The target is a histidine phosphatase family protein: MLRHCGAVARTSAQDGEADRPLTAAGRVQAGLLADILAAYGPAAVLSSPSLRCMETVDPYCRRAGVAVEVVPALSEEGHAEQPGAAAELIKVLVADGTPVIVCTHRPVLPGLLAAVGRDAQPGRDHGELLLPGEFVALHVADGRVAAADRHAPYPTGG

The starting nanobody, numbered sequentially along its chain, is: QVQLVESGGGLVQAGDSLRVSCAGSGFLFIIYLMGWFRQAPGKEREFVASINIFGNTDYADSVRGRFTISRDNAESMMYLQMNSLKPEDTAVYYCAARLYSLDTRLREDEVDYWGQGTQVTVSS

Here is the predicted structure of the unmutated complex.
């Protein structure tokens, strides 16, 4: 039986820097991202408590009628406090096979990708950083990542 | 909205077995540490058992070997199988949940969500 795990999404940052709300261009990207994420079917949403992550997933959550699960371990602060916590969480999600969207930050992503399969990401090194608004869709089968697709952010001209 | 709903309580005789259940809704069950607490009349609420997101369990010494906690993530259910029941097990049993924790033990002051409780009465 083939199962999909949720997509991993990254927030945009002003000039690549953390801890700010989305820009106007970033909000347009979040709206377009909701359409792409919806094409993968229904999913639960896990997000860092940061405003950037919450704003990134908000258009999807409103469209799908789902509440966001706010997970402190996905924040930069929570990651610094417990560096392995988010990685262990993603392992449970992959083993379960429930479709989820995980919105987090640049420094958290390398550990998550390493935890779910160094061999399962076609065309990319583990630890390679996603651009703001970029995500990787992990396709899960039998509690393992079977395939990965990378989705570049939509250009907004902004 | 989050709900935890206990069921399966009742009156049994000492030495009997009973299984209580907790149904979770309104949250992503699989990322929660789940547990049972109990409160006898006139006593403080006490820890009984917990099961983390990895399936690792912990038990209060008073119930170890007699009680078994389990979870069914697909159905968003948690269970407590209580064997060799004693009159001192008489209490209201509460389902409890806390968002993601690496600890196996669920501390009362860390609980995010509580159920309403189900009465278990063990007659001598």
């Amino acid at each position: 039986m083939l199962r999909h795990c949720g997509a991993v999404a990254r927030t945009s940052a002003q000039d690549g820097e953390a801890d700010r709300p989305l820009t106007a261009a970033g909000r347009v990207q979040a709206g377009l991202l909701a359409d792409i994420l919806a094409a993968y079917g229904p999913a639960a949403v896990l997000s860092s408590p940061s405003l950037r992550c919450m704003e990134t997933v908000d258009p999807y959550c409103r469209r799908a009628g789902v509440a966001v699960e706010v997970v402190p371990a996905l924040s930069e602060e929570g990651h610094a406090e417990q560096p392995g916590a988010a990685a262990e969480l993603i392992k449970v999600l992959v083993a379960d096979g429930t479709p989820v969207i995980v919105c987090t930050h640049r420094p958290v992503l390398p550990g998550l990708l390493a935890a779910v399969g160094r061999d399962a990401q076609p065309g990319r090194d583990h630890g390679e950083l996603l651009l703001p608004g970029e995500f990787v869709a992990l396709h899960v089968a039998d509690g393992r990542v079977a395939a990965a697709d990378r989705h570049a952010p939509y250009p907004t001209g902004g | 909205q989050v709900q935890l709903v206990e069921s399966g309580g009742g009156l049994v005789q000492a030495g009997d077995s009973l299984r209580v259940s907790c149904a979770g809704s309104g949250f992503l069950f699989i990322i929660y540490l789940m547990g049972w607490f109990r409160q006898a009349p006139g006593k403080e609420r006490e820890f009984v058992a917990s099961i983390n997101i990895f399936g690792n369990t912990d038990y209060a010494d008073s119930v170890r070997g007699r009680f078994t906690i389990s979870r069914d993530n697909a159905e968003s259910m948690m269970y407590l199988q209580m064997n060799s029941l004693k009159p001192e097990d008489t209490a209201v049993y509460y389902c409890a949940a806390r968002l993601y924790s690496l600890d196996t033990r669920l501390r009362e002051d860390e609980v995010d969500y509580w159920g309403q409780g189900t009465q278990v009465t063990v007659s001598s």

All structures and binding changes here come from a model's predictions for each variant, not from measurements.

## Mutant 1: Y32L

Y32L, in CDR1, is predicted to weaken binding severely. In the starting nanobody, Y32 lies against target E69 and hydrogen-bonds to it. Leucine is shorter and has no hydroxyl to offer a carboxylate, which may be why the model can no longer place the binder reliably. The starting sequence remains the parent.

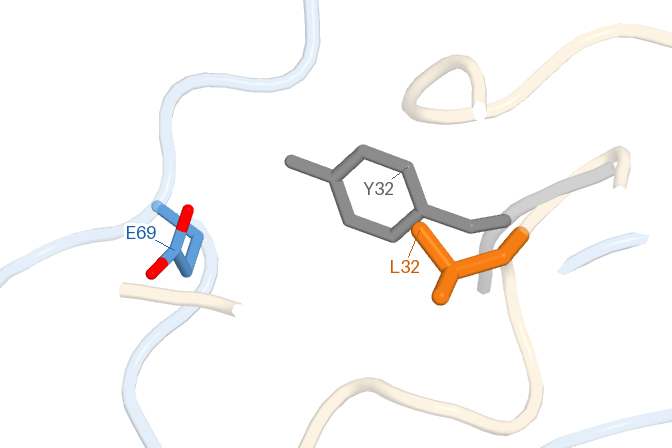
Y32L beside target E69, with the old side chain in gray, the new one in orange and the target in blue. In every panel, a dashed line is a polar contact in that particular model; a bond that most other predictions lack is treated as absent in the text.

## Mutant 2: L28I/I53Y

With L28I/I53Y, predicted affinity is higher, and this mutant becomes the parent. In CDR1, residue 28 keeps its backbone hydrogen bond to target E69, while its packing moves from target A44 to L46. In CDR2, I53 touches only target V92, whereas tyrosine also reaches D96 and hydrogen-bonds to it.

Elsewhere, binder Y100 gains contact with target V71 and a hydrogen bond to the A73 backbone, and binder F54 leaves target E88. The bond to D96 is a plausible source of the gain, but this comparison alone cannot separate the two mutations.

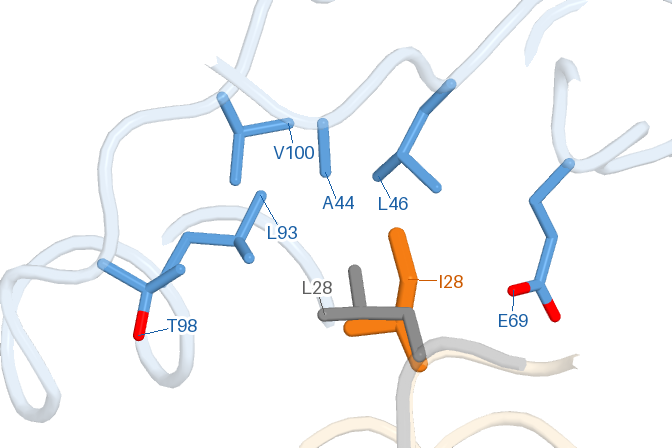
L28I among target A44, L46, E69, L93, T98 and V100.

## Mutant 3: L99I

The CDR3 mutation L99I scores below the parent and is dropped. Leucine rests on target V71, and isoleucine touches P72 as well. Nearby, binder Y100 and L102 form new hydrogen bonds to target A85 and Q82, respectively.

However, binder I30, I31 and Y53 lose their respective packing against target V92, L93 and D96. Branching closer to the backbone may adjust CDR3 at the expense of the other loops' fit along that helix.

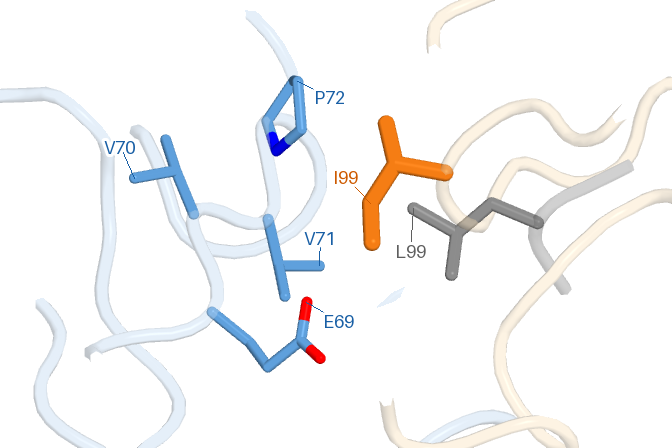
L99I next to target E69, V70, V71 and P72.

## Mutant 4: L99P/D103L

The modelled interface deteriorates sharply with L99P/D103L, both in CDR3. In the parent, L99 contacts target V71 and D103 has no consistent partner on the target. The mutant has no dependable binding orientation. Proline could distort the loop by restricting its backbone, and replacing aspartate with leucine could also change how the loop folds, so neither can be singled out.

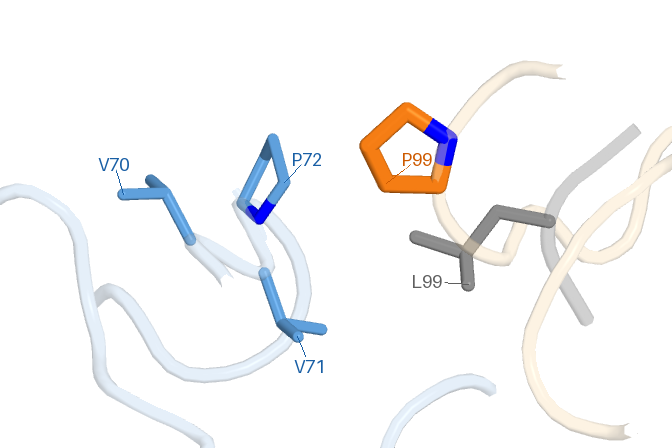
L99P with target V70, V71 and P72.

## Mutant 5: Y32L/Y53T

Y32L/Y53T has much lower predicted affinity than the parent. L32 makes no lasting target contact, and T53 keeps V92 but misses D96, so both tyrosine hydrogen bonds to the target's acidic residues disappear.

The binder shifts, bringing its F27 onto target A44 and T98 and its F54 onto E88. It also loses the hydrogen bonds from I28 to target E69 and from Y100 to target A73. The tyrosines seem to help set the orientation, although their shares of this loss are unknown.

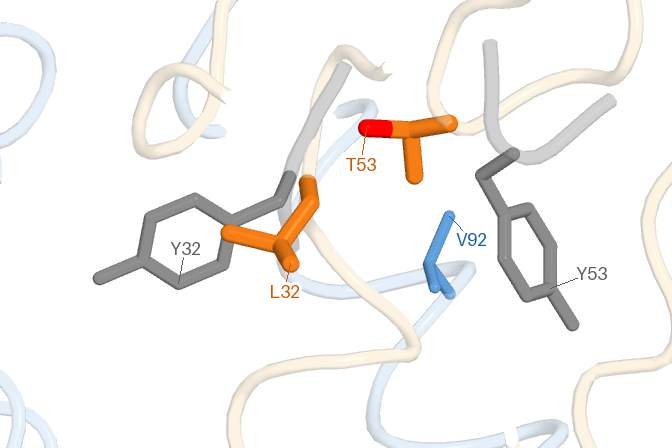
Y32L/Y53T with target V92, the old binder superimposed on the new pose.

## Mutant 6: L102I

L102I leaves predicted binding essentially unchanged, and the parent keeps leucine. This CDR3 residue touches target E88 in the parent, while isoleucine finds no regular partner. Since losing the contact costs so little, it is probably peripheral.

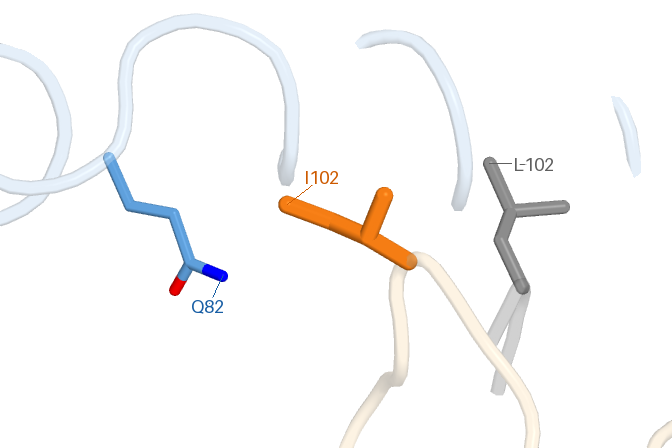
L102I near target Q82, with the old binder overlaid on the new pose.

## Mutant 7: Y53F

Y53F makes the modelled interaction far weaker. Phenylalanine keeps the ring that covers target V92 but lacks the hydroxyl that bonds to D96, and the model no longer settles on a docking arrangement. This suggests that a ring here needs a polar tip facing the aspartate. The missing bond may not be the whole explanation, since the starting nanobody docks with isoleucine at this position.

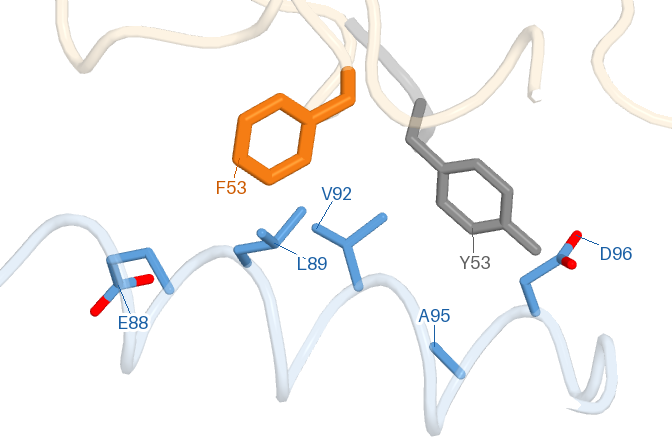
Y53F alongside target E88, L89, V92, A95 and D96.

## Mutant 8: Y100F/L102F

Y100F/L102F scores far below the parent. Binder Y100 normally sits against target V71, A73 and A85 and hydrogen-bonds to the A73 backbone, while binder L102 meets target E88. With both changed to phenylalanine, the binder's placement becomes uncertain. The cause could be the missing hydroxyl at 100, the added bulk at 102, or their combination.

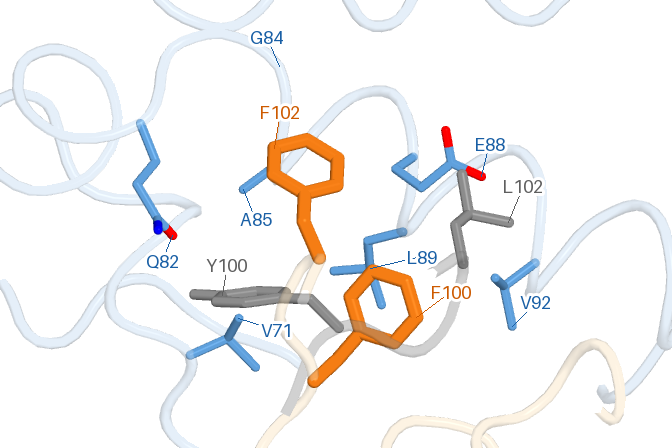
Y100F/L102F with target residues including V71, Q82, A85, E88 and L89.

## Mutant 9: F27N

In CDR1, F27N is predicted to weaken binding greatly. F27 only grazes target E69, yet the asparagine mutant has no well-defined bound position. The direct contacts do not explain this. One possibility is that the phenyl ring supports the shape of CDR1 in a way that a small polar side chain cannot.

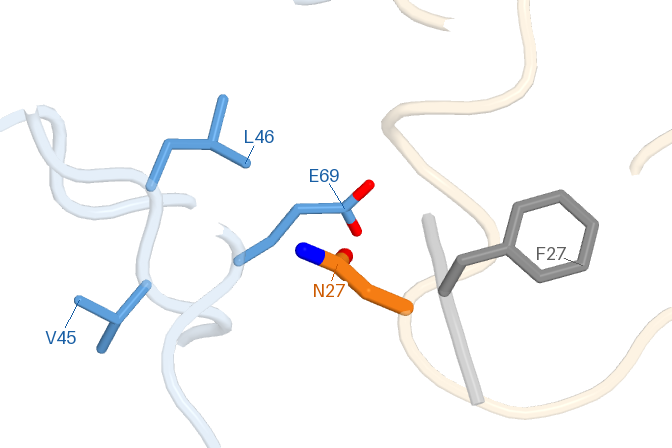
F27N superimposed on the parent's pose, near target V45, L46 and E69.

## Mutant 10: L102R

L102R scores about level with the parent and is not carried forward. Arginine lies against target E88 just as leucine does, but no salt bridge appears despite the opposite charges.

Binder Y100 trades its contact with target V71 and its bond to A73 for packing on E88 and V92, while binder I31 loses target L89. These changes may roughly cancel.

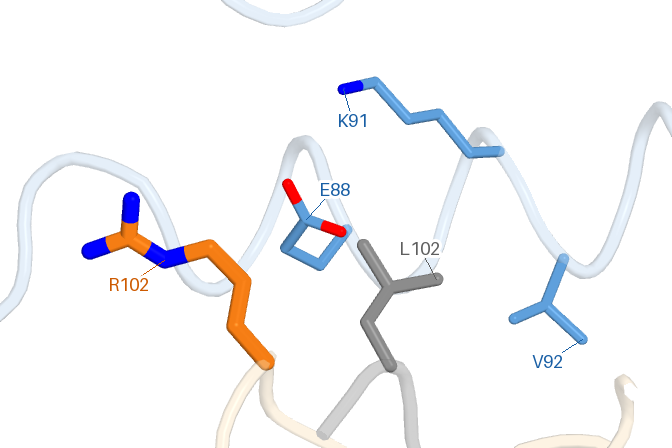
L102R beside target E88, K91 and V92.

## Mutant 11: Y32A

Predicted affinity is far lower with Y32A. Alanine's methyl group cannot replace the tyrosine's hydrogen bond to target E69, and no reliable complex emerges. Together with Y32L, this suggests that the position needs tyrosine's reach and polar end, since neither a small nor a larger aliphatic side chain substitutes for it.

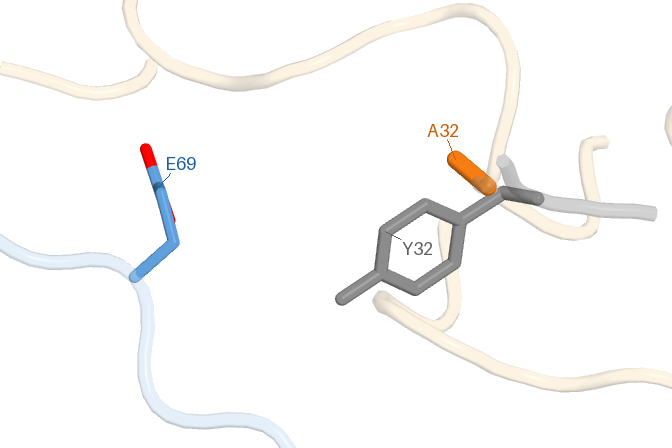
Y32A opposite target E69.

## Mutant 12: Y100V

The modelled interaction holds roughly steady with Y100V, so the parent stays as it is. Valine gives up the tyrosine's contacts with target V71, A73 and A85, including the backbone hydrogen bond, and meets L89 instead. That bond therefore looks dispensable, at least when another hydrophobic contact is available.

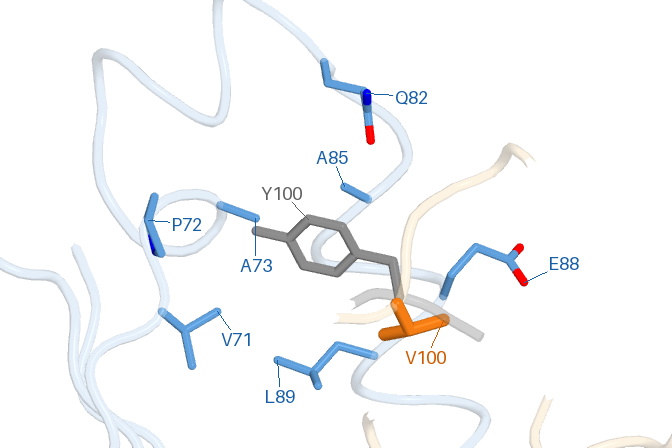
Y100V amid target residues including V71, A73, A85 and L89.

## Mutant 13: Y100K

With Y100K, the modelled interface deteriorates badly. The model cannot dock this mutant with confidence, so there are no new contacts to inspect. Tyrosine and valine both find nonpolar target partners here, among V71, A73, A85 and L89. Lysine would bring a charge into that patch, and the cost of stripping water from it is a likely reason for the loss.

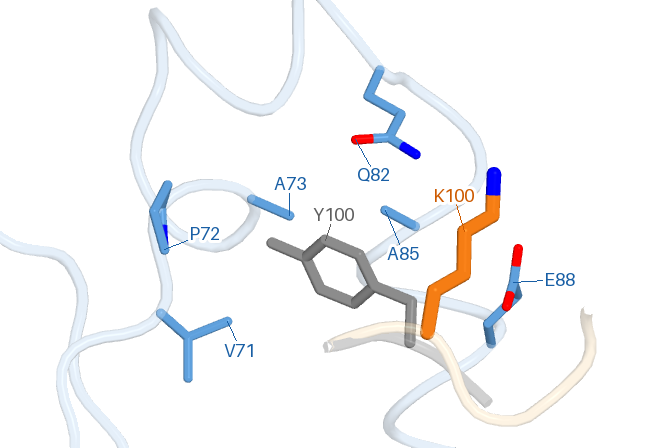
Y100K overlaid on the parent's pose, with target V71, P72, A73, Q82, A85 and E88.

## Mutant 14: Y53H

Y53H is predicted to weaken binding by a wide margin. Histidine still touches target V92 but loses both the packing and the hydrogen bond at D96. Although it can donate hydrogen bonds, it is probably too short to make this one.

CDR3 changes too: binder Y100 loses its contacts with target V71 and A73, while the backbone of binder L102 gains a hydrogen bond to target Q82.

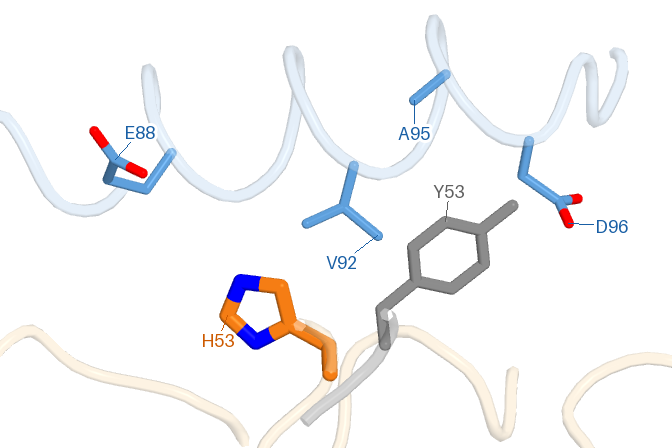
Y53H next to target E88, V92, A95 and D96.

## Mutant 15: I28L

I28L, which restores the original CDR1 residue, is predicted to strengthen binding and is kept. Leucine retains the contact with target L46 and the backbone hydrogen bond to E69. It no longer packs against E69, and binder I31 loses target L93. These contacts do not account for the gain, though leucine's shape may suit the loop better.

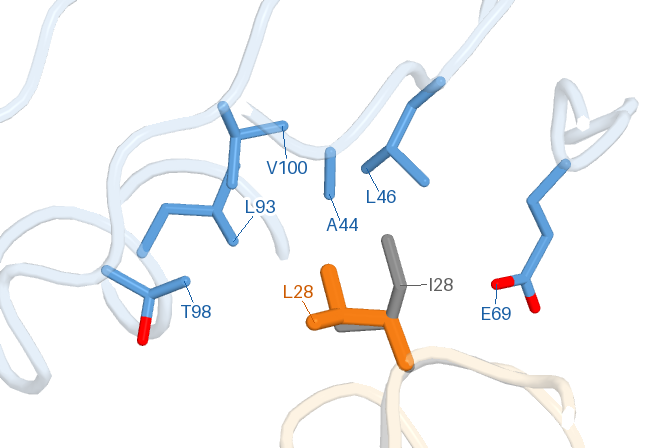
I28L surrounded by target A44, L46, E69, L93, T98 and V100.

## What the predictions favor

The best design overall is mutant 15: QVQLVESGGGLVQAGDSLRVSCAGSGFLFIIYLMGWFRQAPGKEREFVASINYFGNTDYADSVRGRFTISRDNAESMMYLQMNSLKPEDTAVYYCAARLYSLDTRLREDEVDYWGQGTQVTVSS

It scores far above the starting nanobody and differs from it only by I53Y, which isolates that mutation as the source of the predicted gain.

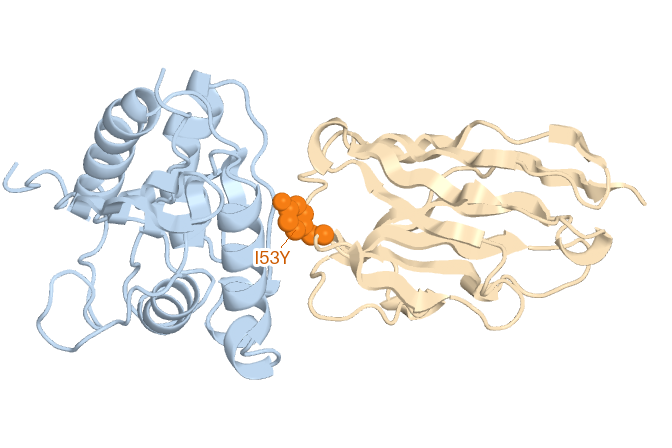
The final complex, with the target in pale blue, the binder in pale orange and the I53Y side chain as orange spheres.

The predictions favor a binder that covers the target's hydrophobic surface and offers tyrosines to the acidic residues beside it: Y32 to target E69, and Y53 to target D96. Aliphatic side chains at binder 28, 30 and 31 cover target L46, L89 and V92, with leucine preferred over isoleucine at 28, whose backbone also bonds to E69. Binder F54 adds packing on target V92 and A95, and F27 is worth keeping despite its minimal contact.

In CDR3, the model prefers leucine at 99, accepts tyrosine or valine at 100, and tolerates leucine, isoleucine or arginine at 102. It disfavors lysine at 100, the combinations L99P/D103L and Y100F/L102F, and every tested replacement of the tyrosines at 32 and 53.